What makes a nanobody better against this peroxiredoxin

What stands out on this target's surface? It is a glutamate on a strand, a negative charge that a binder can answer with a positive one. The target is a thioredoxin-dependent peroxiredoxin from Sutterellaceae, and the sequence shown may be one domain of it.

Target sequence: MTDGRDLKAGDKAPDFELMTDAGESVRLSELRGHKVILYFYPEDNTPGCTAQAQDFRDTIKDFKALGYSIYGVSNDNQASHCDFRDRYKLTFPLLCDTDRTVSNLYGVMTEQVKDGKPRIRIERSTFVIDENGVLTHVLRNVVARVHVGELLKLLSGKDA

Which binder is the starting point? It is a nanobody, numbered sequentially along the chain shown rather than by an antibody scheme.

Starting nanobody sequence: EVQLLESGGGLVQAGDSLRLSCAASGRTFSIFAMGWFRQAPGKEREFVAAIRPRNGRTYYADSVKGRFTISRDNAKNTVYLQMNSLKPEDTAIYYCAADTAFDTEGYKLADLMDYWGQGTQVTVSS

How does it meet the target? The glutamate is the target's Glu24. In the starting model the binder's Arg52 and Arg54, both in CDR2, lie against it, and Arg54 also forms a salt bridge with the target's Glu30. CDR3 brings negative charges instead: Asp111 pairs with the target's Lys61, while Asp99 and Asp114 pair with its Lys64. The structures and outcomes described here all come from computation, not from the laboratory. Each variant is compared with the baseline, the best design so far, and its edits are kept only if it replaces that baseline.

What happens when I31R puts a positive charge in CDR1? Predicted affinity is lower, and the baseline stays. Ile31 makes only slight contact with the target's Glu30 and Leu31, and the model gives no reliable placement for the arginine. A positive charge near Glu30 might look attractive, so the contacts do not explain the drop.

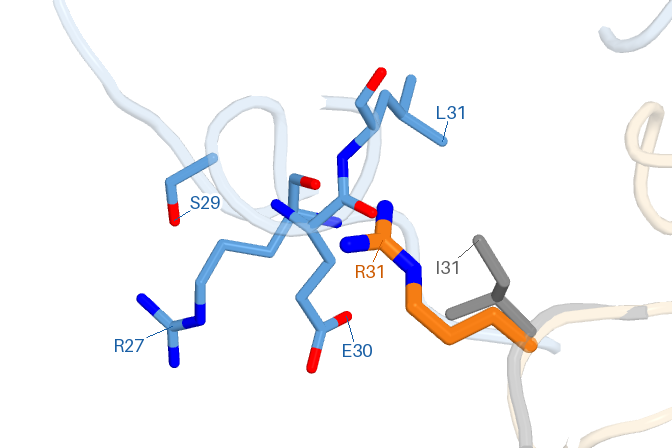
I31R laid onto the earlier design's pose, near the target's Glu30 and Leu31, with the old side chain gray, the new one orange and the target's residues blue. Here and below, any dashes link polar atoms that lie close in one sampled model; the text follows the consensus of the predictions, so the two can differ.

What if three edits come together: F32Y in CDR1, R52G in CDR2 and Y115W in CDR3? This variant ranks lower, so the baseline is unchanged. Before the edits, Phe32 and Tyr115 both pack against the target's His34, and Arg52 forms a salt bridge with Glu24. None of the three replacements is placed with confidence. Glycine has no side chain to answer Glu24, which may contribute, but the edits cannot be separated here.

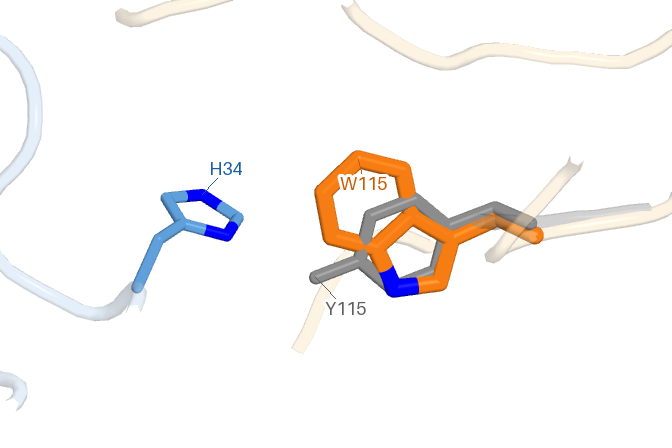
Y115W laid onto the earlier design's pose, beside the target's His34.

Does a polar aromatic ring suit position 109 of CDR3, as in L109Y? The variant is less likely to bind, by the model, and is not carried forward. Leu109 sits at the edge of the interface, just brushing the target's Thr91. The tyrosine's position there is uncertain, and so slight a starting contact leaves the result unexplained.

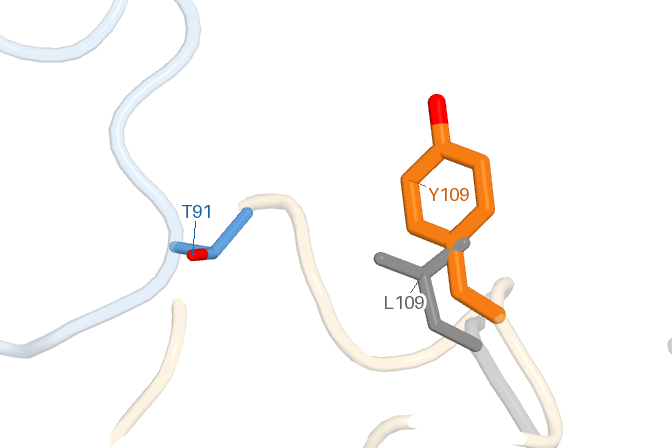
L109Y in CDR3, near the target's Thr91.

Can a small nonpolar side chain replace the CDR2 arginine, as in R52V? Predicted affinity decreases, and Arg52 remains in the baseline. The arginine packs on the target's Glu24 and forms a salt bridge with it, whereas the valine has no dependable pose. The likely reason is charge: valine cannot pair with the glutamate.

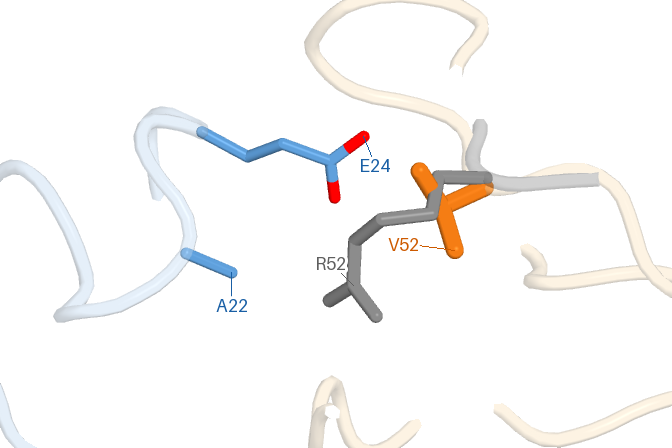
R52V laid onto the earlier design's pose, near the target's Ala22 and Glu24.

Would a longer nonpolar side chain do better at that position, as in R52L? The modelled interface deteriorates, and the baseline again stands. Leucine has more bulk than valine, but it too replaces the arginine that pairs with Glu24, and the model cannot settle where it goes. The inference is the same: extra nonpolar surface does not make up for the missing positive charge.

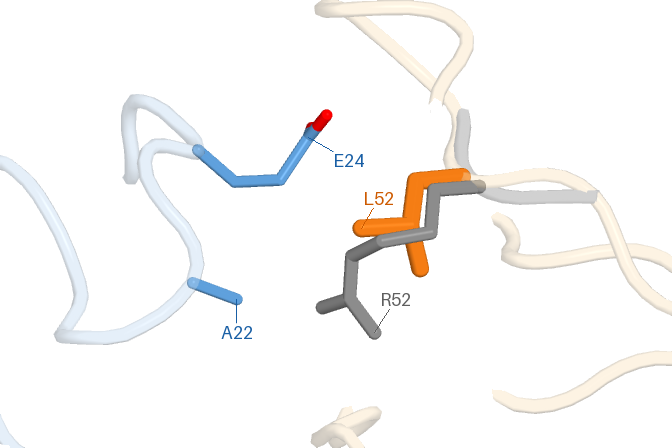
R52L in CDR2, near the target's Ala22 and Glu24.

What follows when R52M in CDR2 is joined by D103E and T104I in CDR3? This variant ranks lower and is set aside. At the start, Arg52 pairs with the target's Glu24, Asp103 packs on Thr91, and Thr104 lightly touches Ala22 and Arg85. The new side chains have no trustworthy positions. Methionine, being uncharged, gives up the pairing with Glu24, a plausible part of the loss, though the shares of the other two edits stay unknown.

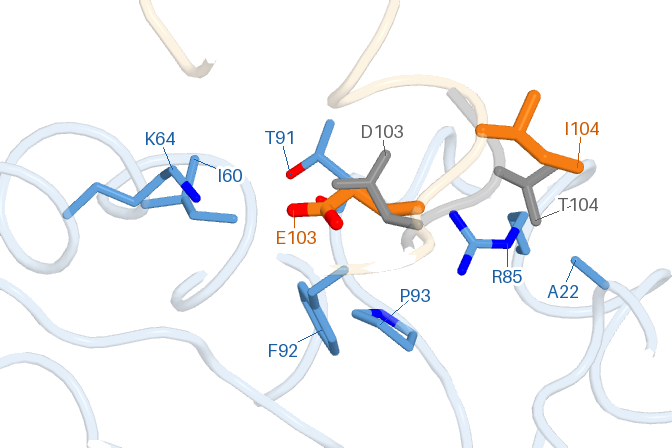
D103E and T104I in CDR3, near target residues including Ala22, Arg85, Thr91 and Phe92.

How much does one methyl group matter at position 100 of CDR3, as in T100S? Hardly at all: predicted affinity is about the same, and the baseline keeps its threonine. Thr100 packs on the target's His34, and its backbone hydrogen-bonds to Tyr71. In the model, serine only grazes His34 and Ser69. Since those losses leave the ranking level, this spot probably carries little of the predicted binding.

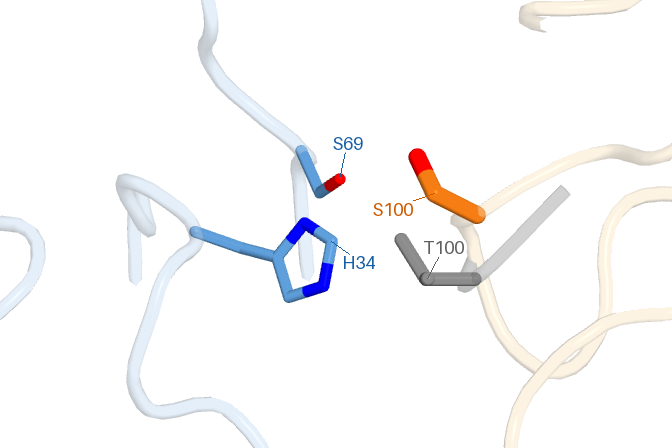
T100S in CDR3, near the target's His34 and Ser69.

What if I31N in CDR1 is combined with F102V and T104Y in CDR3? Predicted affinity is lower, and none of the three edits is kept. Ile31 and Thr104 make only light contacts beforehand, while Phe102 packs on the target's Val26. The variant's side chains are not confidently positioned. Valine offers less surface than phenylalanine, but with three edits at once the cause cannot be assigned.

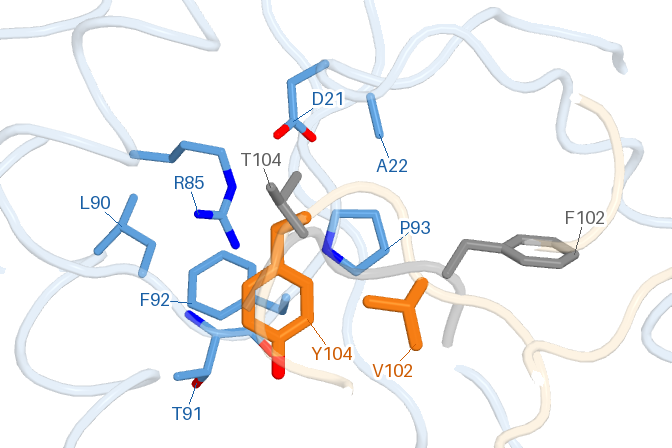
F102V and T104Y laid onto the earlier design's pose, near target residues including Ala22, Arg85, Thr91 and Phe92.

Can a charged side chain take the place of the CDR3 phenylalanine, as in F102K? The variant is less likely to bind, by the model, and the baseline holds. Phe102 rests against the target's Val26, a nonpolar partner for an aromatic ring. Lysine's pose is unclear, and its charge is probably a poor match for that nonpolar contact.

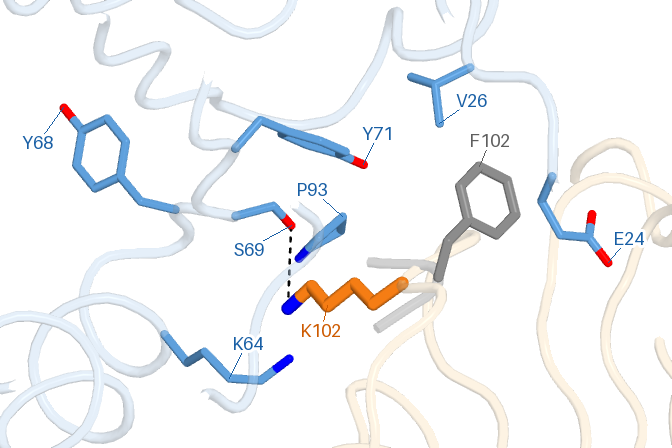
F102K in CDR3, near target residues including Val26, Ser69, Tyr71 and Pro93.

What does removing a side chain altogether do at position 103 of CDR3, as in D103G? Predicted affinity is much higher, and this variant becomes the baseline. Asp103 packs on the target's Thr91, while Gly103 only skims Thr91 and Pro93. Nearby, the binder's Phe102 now packs on Tyr71 and Leu112 on Ile60, though Arg27 loses its hydrogen bond to the backbone of the target's Arg32. The small glycine may let the rest of the loop settle closer to the target.

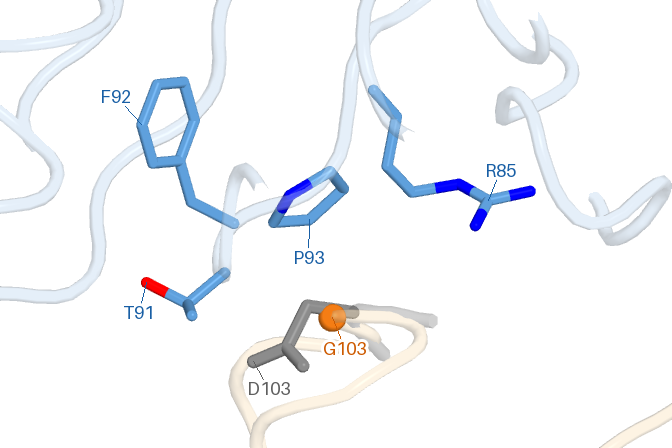
D103G in CDR3, near the target's Arg85, Thr91, Phe92 and Pro93.

Is one positive side chain as good as another at position 54 of CDR2, as in R54K? The modelled interface improves, and the lysine joins D103G in the baseline. Lys54 keeps the salt bridge with the target's Glu30, the packing on Glu24 and the backbone hydrogen bond to Glu24. Its side chain now hydrogen-bonds to the backbone of Ser25, where arginine bonded to that serine's side chain. In CDR3, Thr104 gains a hydrogen bond to the backbone of Thr91 and packing on Phe92, but leaves Arg85. Retained charge explains why lysine is tolerated; why it is preferred is less clear.

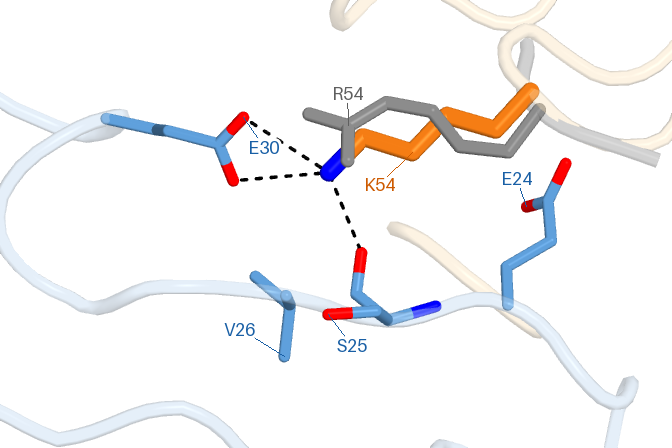
R54K in CDR2, near the target's Glu24, Ser25, Val26 and Glu30.

What do three CDR3 edits, T104V, L109F and D114T, do together? This variant ranks higher, and all three enter the baseline. Thr104 had been bonded to the backbone of the target's Thr91 and Phe92; Val104 packs on Ala22 and Arg85 instead. Phe109, like the leucine before it, only brushes Thr91. Thr114 gives up aspartate's salt bridge with Lys64. Elsewhere, the binder's Ala101 gains packing on Ser69, Tyr71 and Pro93, while Phe102 leaves Val26 and Glu105 loses its salt bridge with Arg85. The added nonpolar packing may outweigh the lost polar contacts, but no single edit can claim the gain.

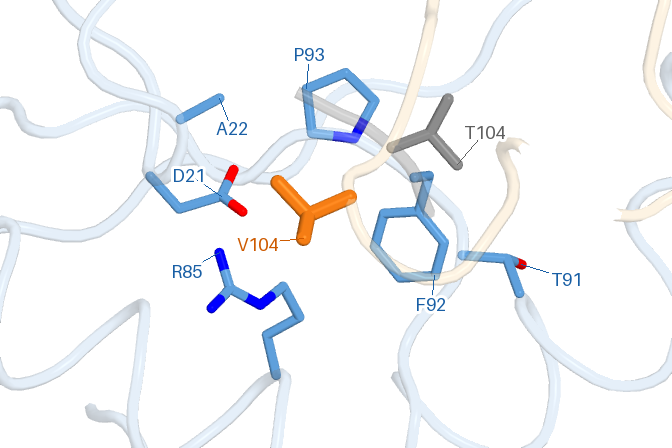
T104V in CDR3, near the target's Asp21, Ala22, Arg85, Thr91, Phe92 and Pro93.

How does the design respond to R52K and N55S in CDR2 with F102Y in CDR3? Predicted affinity is far lower, and the baseline stays. Arg52 packs on the target's Ala22 and Glu24 and pairs with the latter. Asn55 hydrogen-bonds to the backbone of Ala22 through its side chain and to Glu24 through its own backbone. Phe102 now only skirts Pro93. The replacements have no firm placement. Serine's shorter side chain may not reach as asparagine's does, yet the three effects remain tangled.

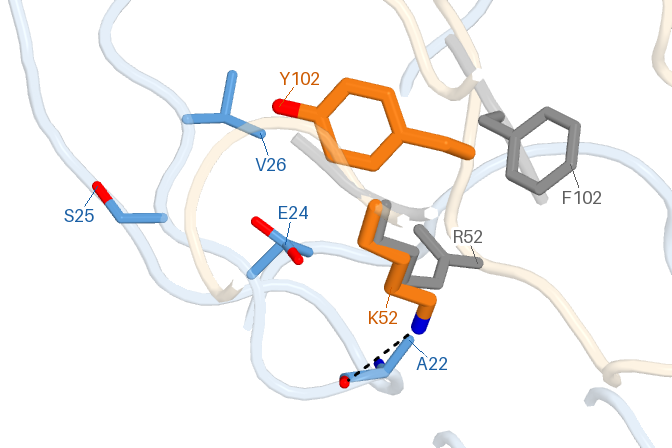
R52K and F102Y, near the target's Ala22, Glu24, Ser25 and Val26.

Does a larger, ring-bearing side chain help at position 100 of CDR3, as in T100H? The prediction barely moves, so threonine stays. The histidine packs on the target's Leu31 and His34, and its side chain hydrogen-bonds to Ser69 and Tyr71, with a further backbone bond to Tyr71. Meanwhile Ala101 loses its packing on Ser69, and Leu112 its packing on Lys61. The new contacts are probably offset by those losses.

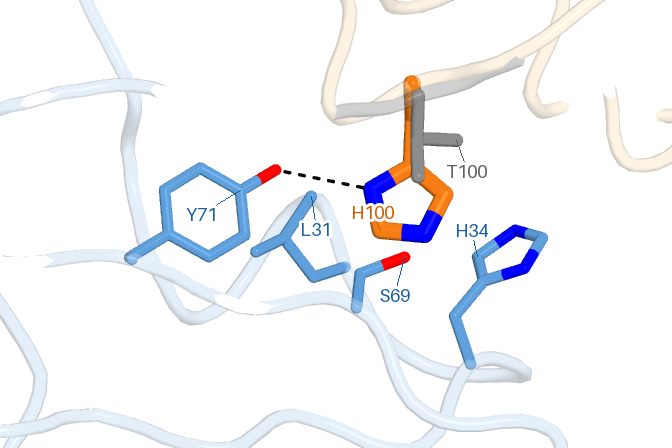
T100H in CDR3, near the target's Leu31, His34, Ser69 and Tyr71.

What does F102V do when it is tried alone? Predicted affinity is about level with the baseline, which is left as it is. In this baseline Phe102 only touches Pro93 lightly, and Val102 makes similarly slight contact with Thr91. Gly103 gains a backbone hydrogen bond with Thr91, but Arg52 no longer packs on Ala22, nor Ala101 on Pro93, and Leu112 shifts from Lys61 to Lys64. With so little contact at stake, the size of this side chain seems to matter little here.

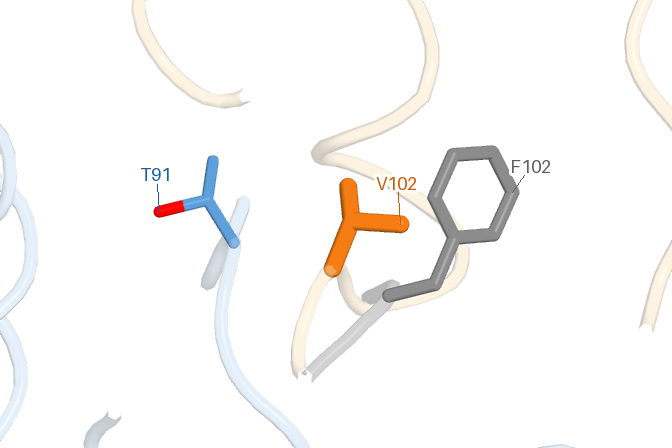
F102V in CDR3, near the target's Thr91.

Which design ends up best? It is the one carrying R54K, D103G, T104V, L109F and D114T, and it ranks far higher than the starting nanobody by prediction.

Final nanobody sequence: EVQLLESGGGLVQAGDSLRLSCAASGRTFSIFAMGWFRQAPGKEREFVAAIRPKNGRTYYADSVKGRFTISRDNAKNTVYLQMNSLKPEDTAIYYCAADTAFGVEGYKFADLMTYWGQGTQVTVSS

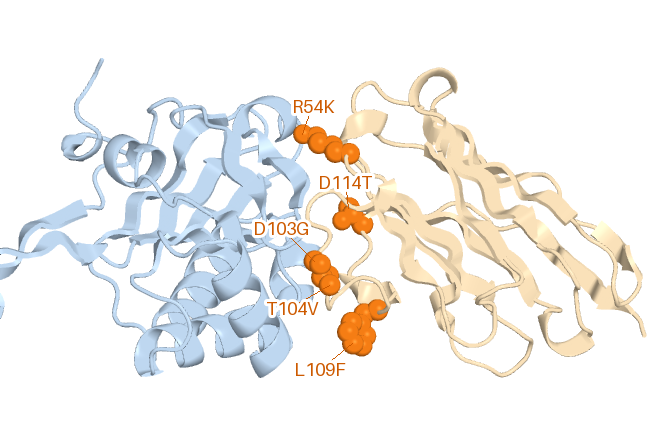
The whole final complex, with the target pale blue, the binder pale orange and the side chains that differ from the start shown as orange spheres.

What, then, does this target want from a binder? The predictions favor positive charge in CDR2 facing Glu24 and Glu30. Arginine is the best choice seen at position 52, where valine and leucine each lower the ranking alone; lysine there is not settled, having been tried only alongside other edits. At position 54, lysine is favored over arginine. Asn55 is worth keeping for its bonds to Ala22 and Glu24, though its replacement was never tested by itself.

In CDR3, the predictions clearly favor glycine at position 103. Valine at 104, phenylalanine at 109 and threonine at 114 are favored only as a set. Asp99 and Asp111 still answer Lys64 and Lys61 in the final model, and Leu112 packs between Ile60, Lys61 and Thr91, although none of these three positions was varied. Position 100 tolerates serine, threonine or histidine. Position 102 accepts phenylalanine or valine in the improved design, while lysine there counted against the starting one.

What is best avoided? The predictions speak against nonpolar side chains at position 52, arginine at 31 and tyrosine at 109. Around His34, the aromatic residues Phe32 and Tyr115 are sensible to keep, with the caution that they were changed only together with Arg52.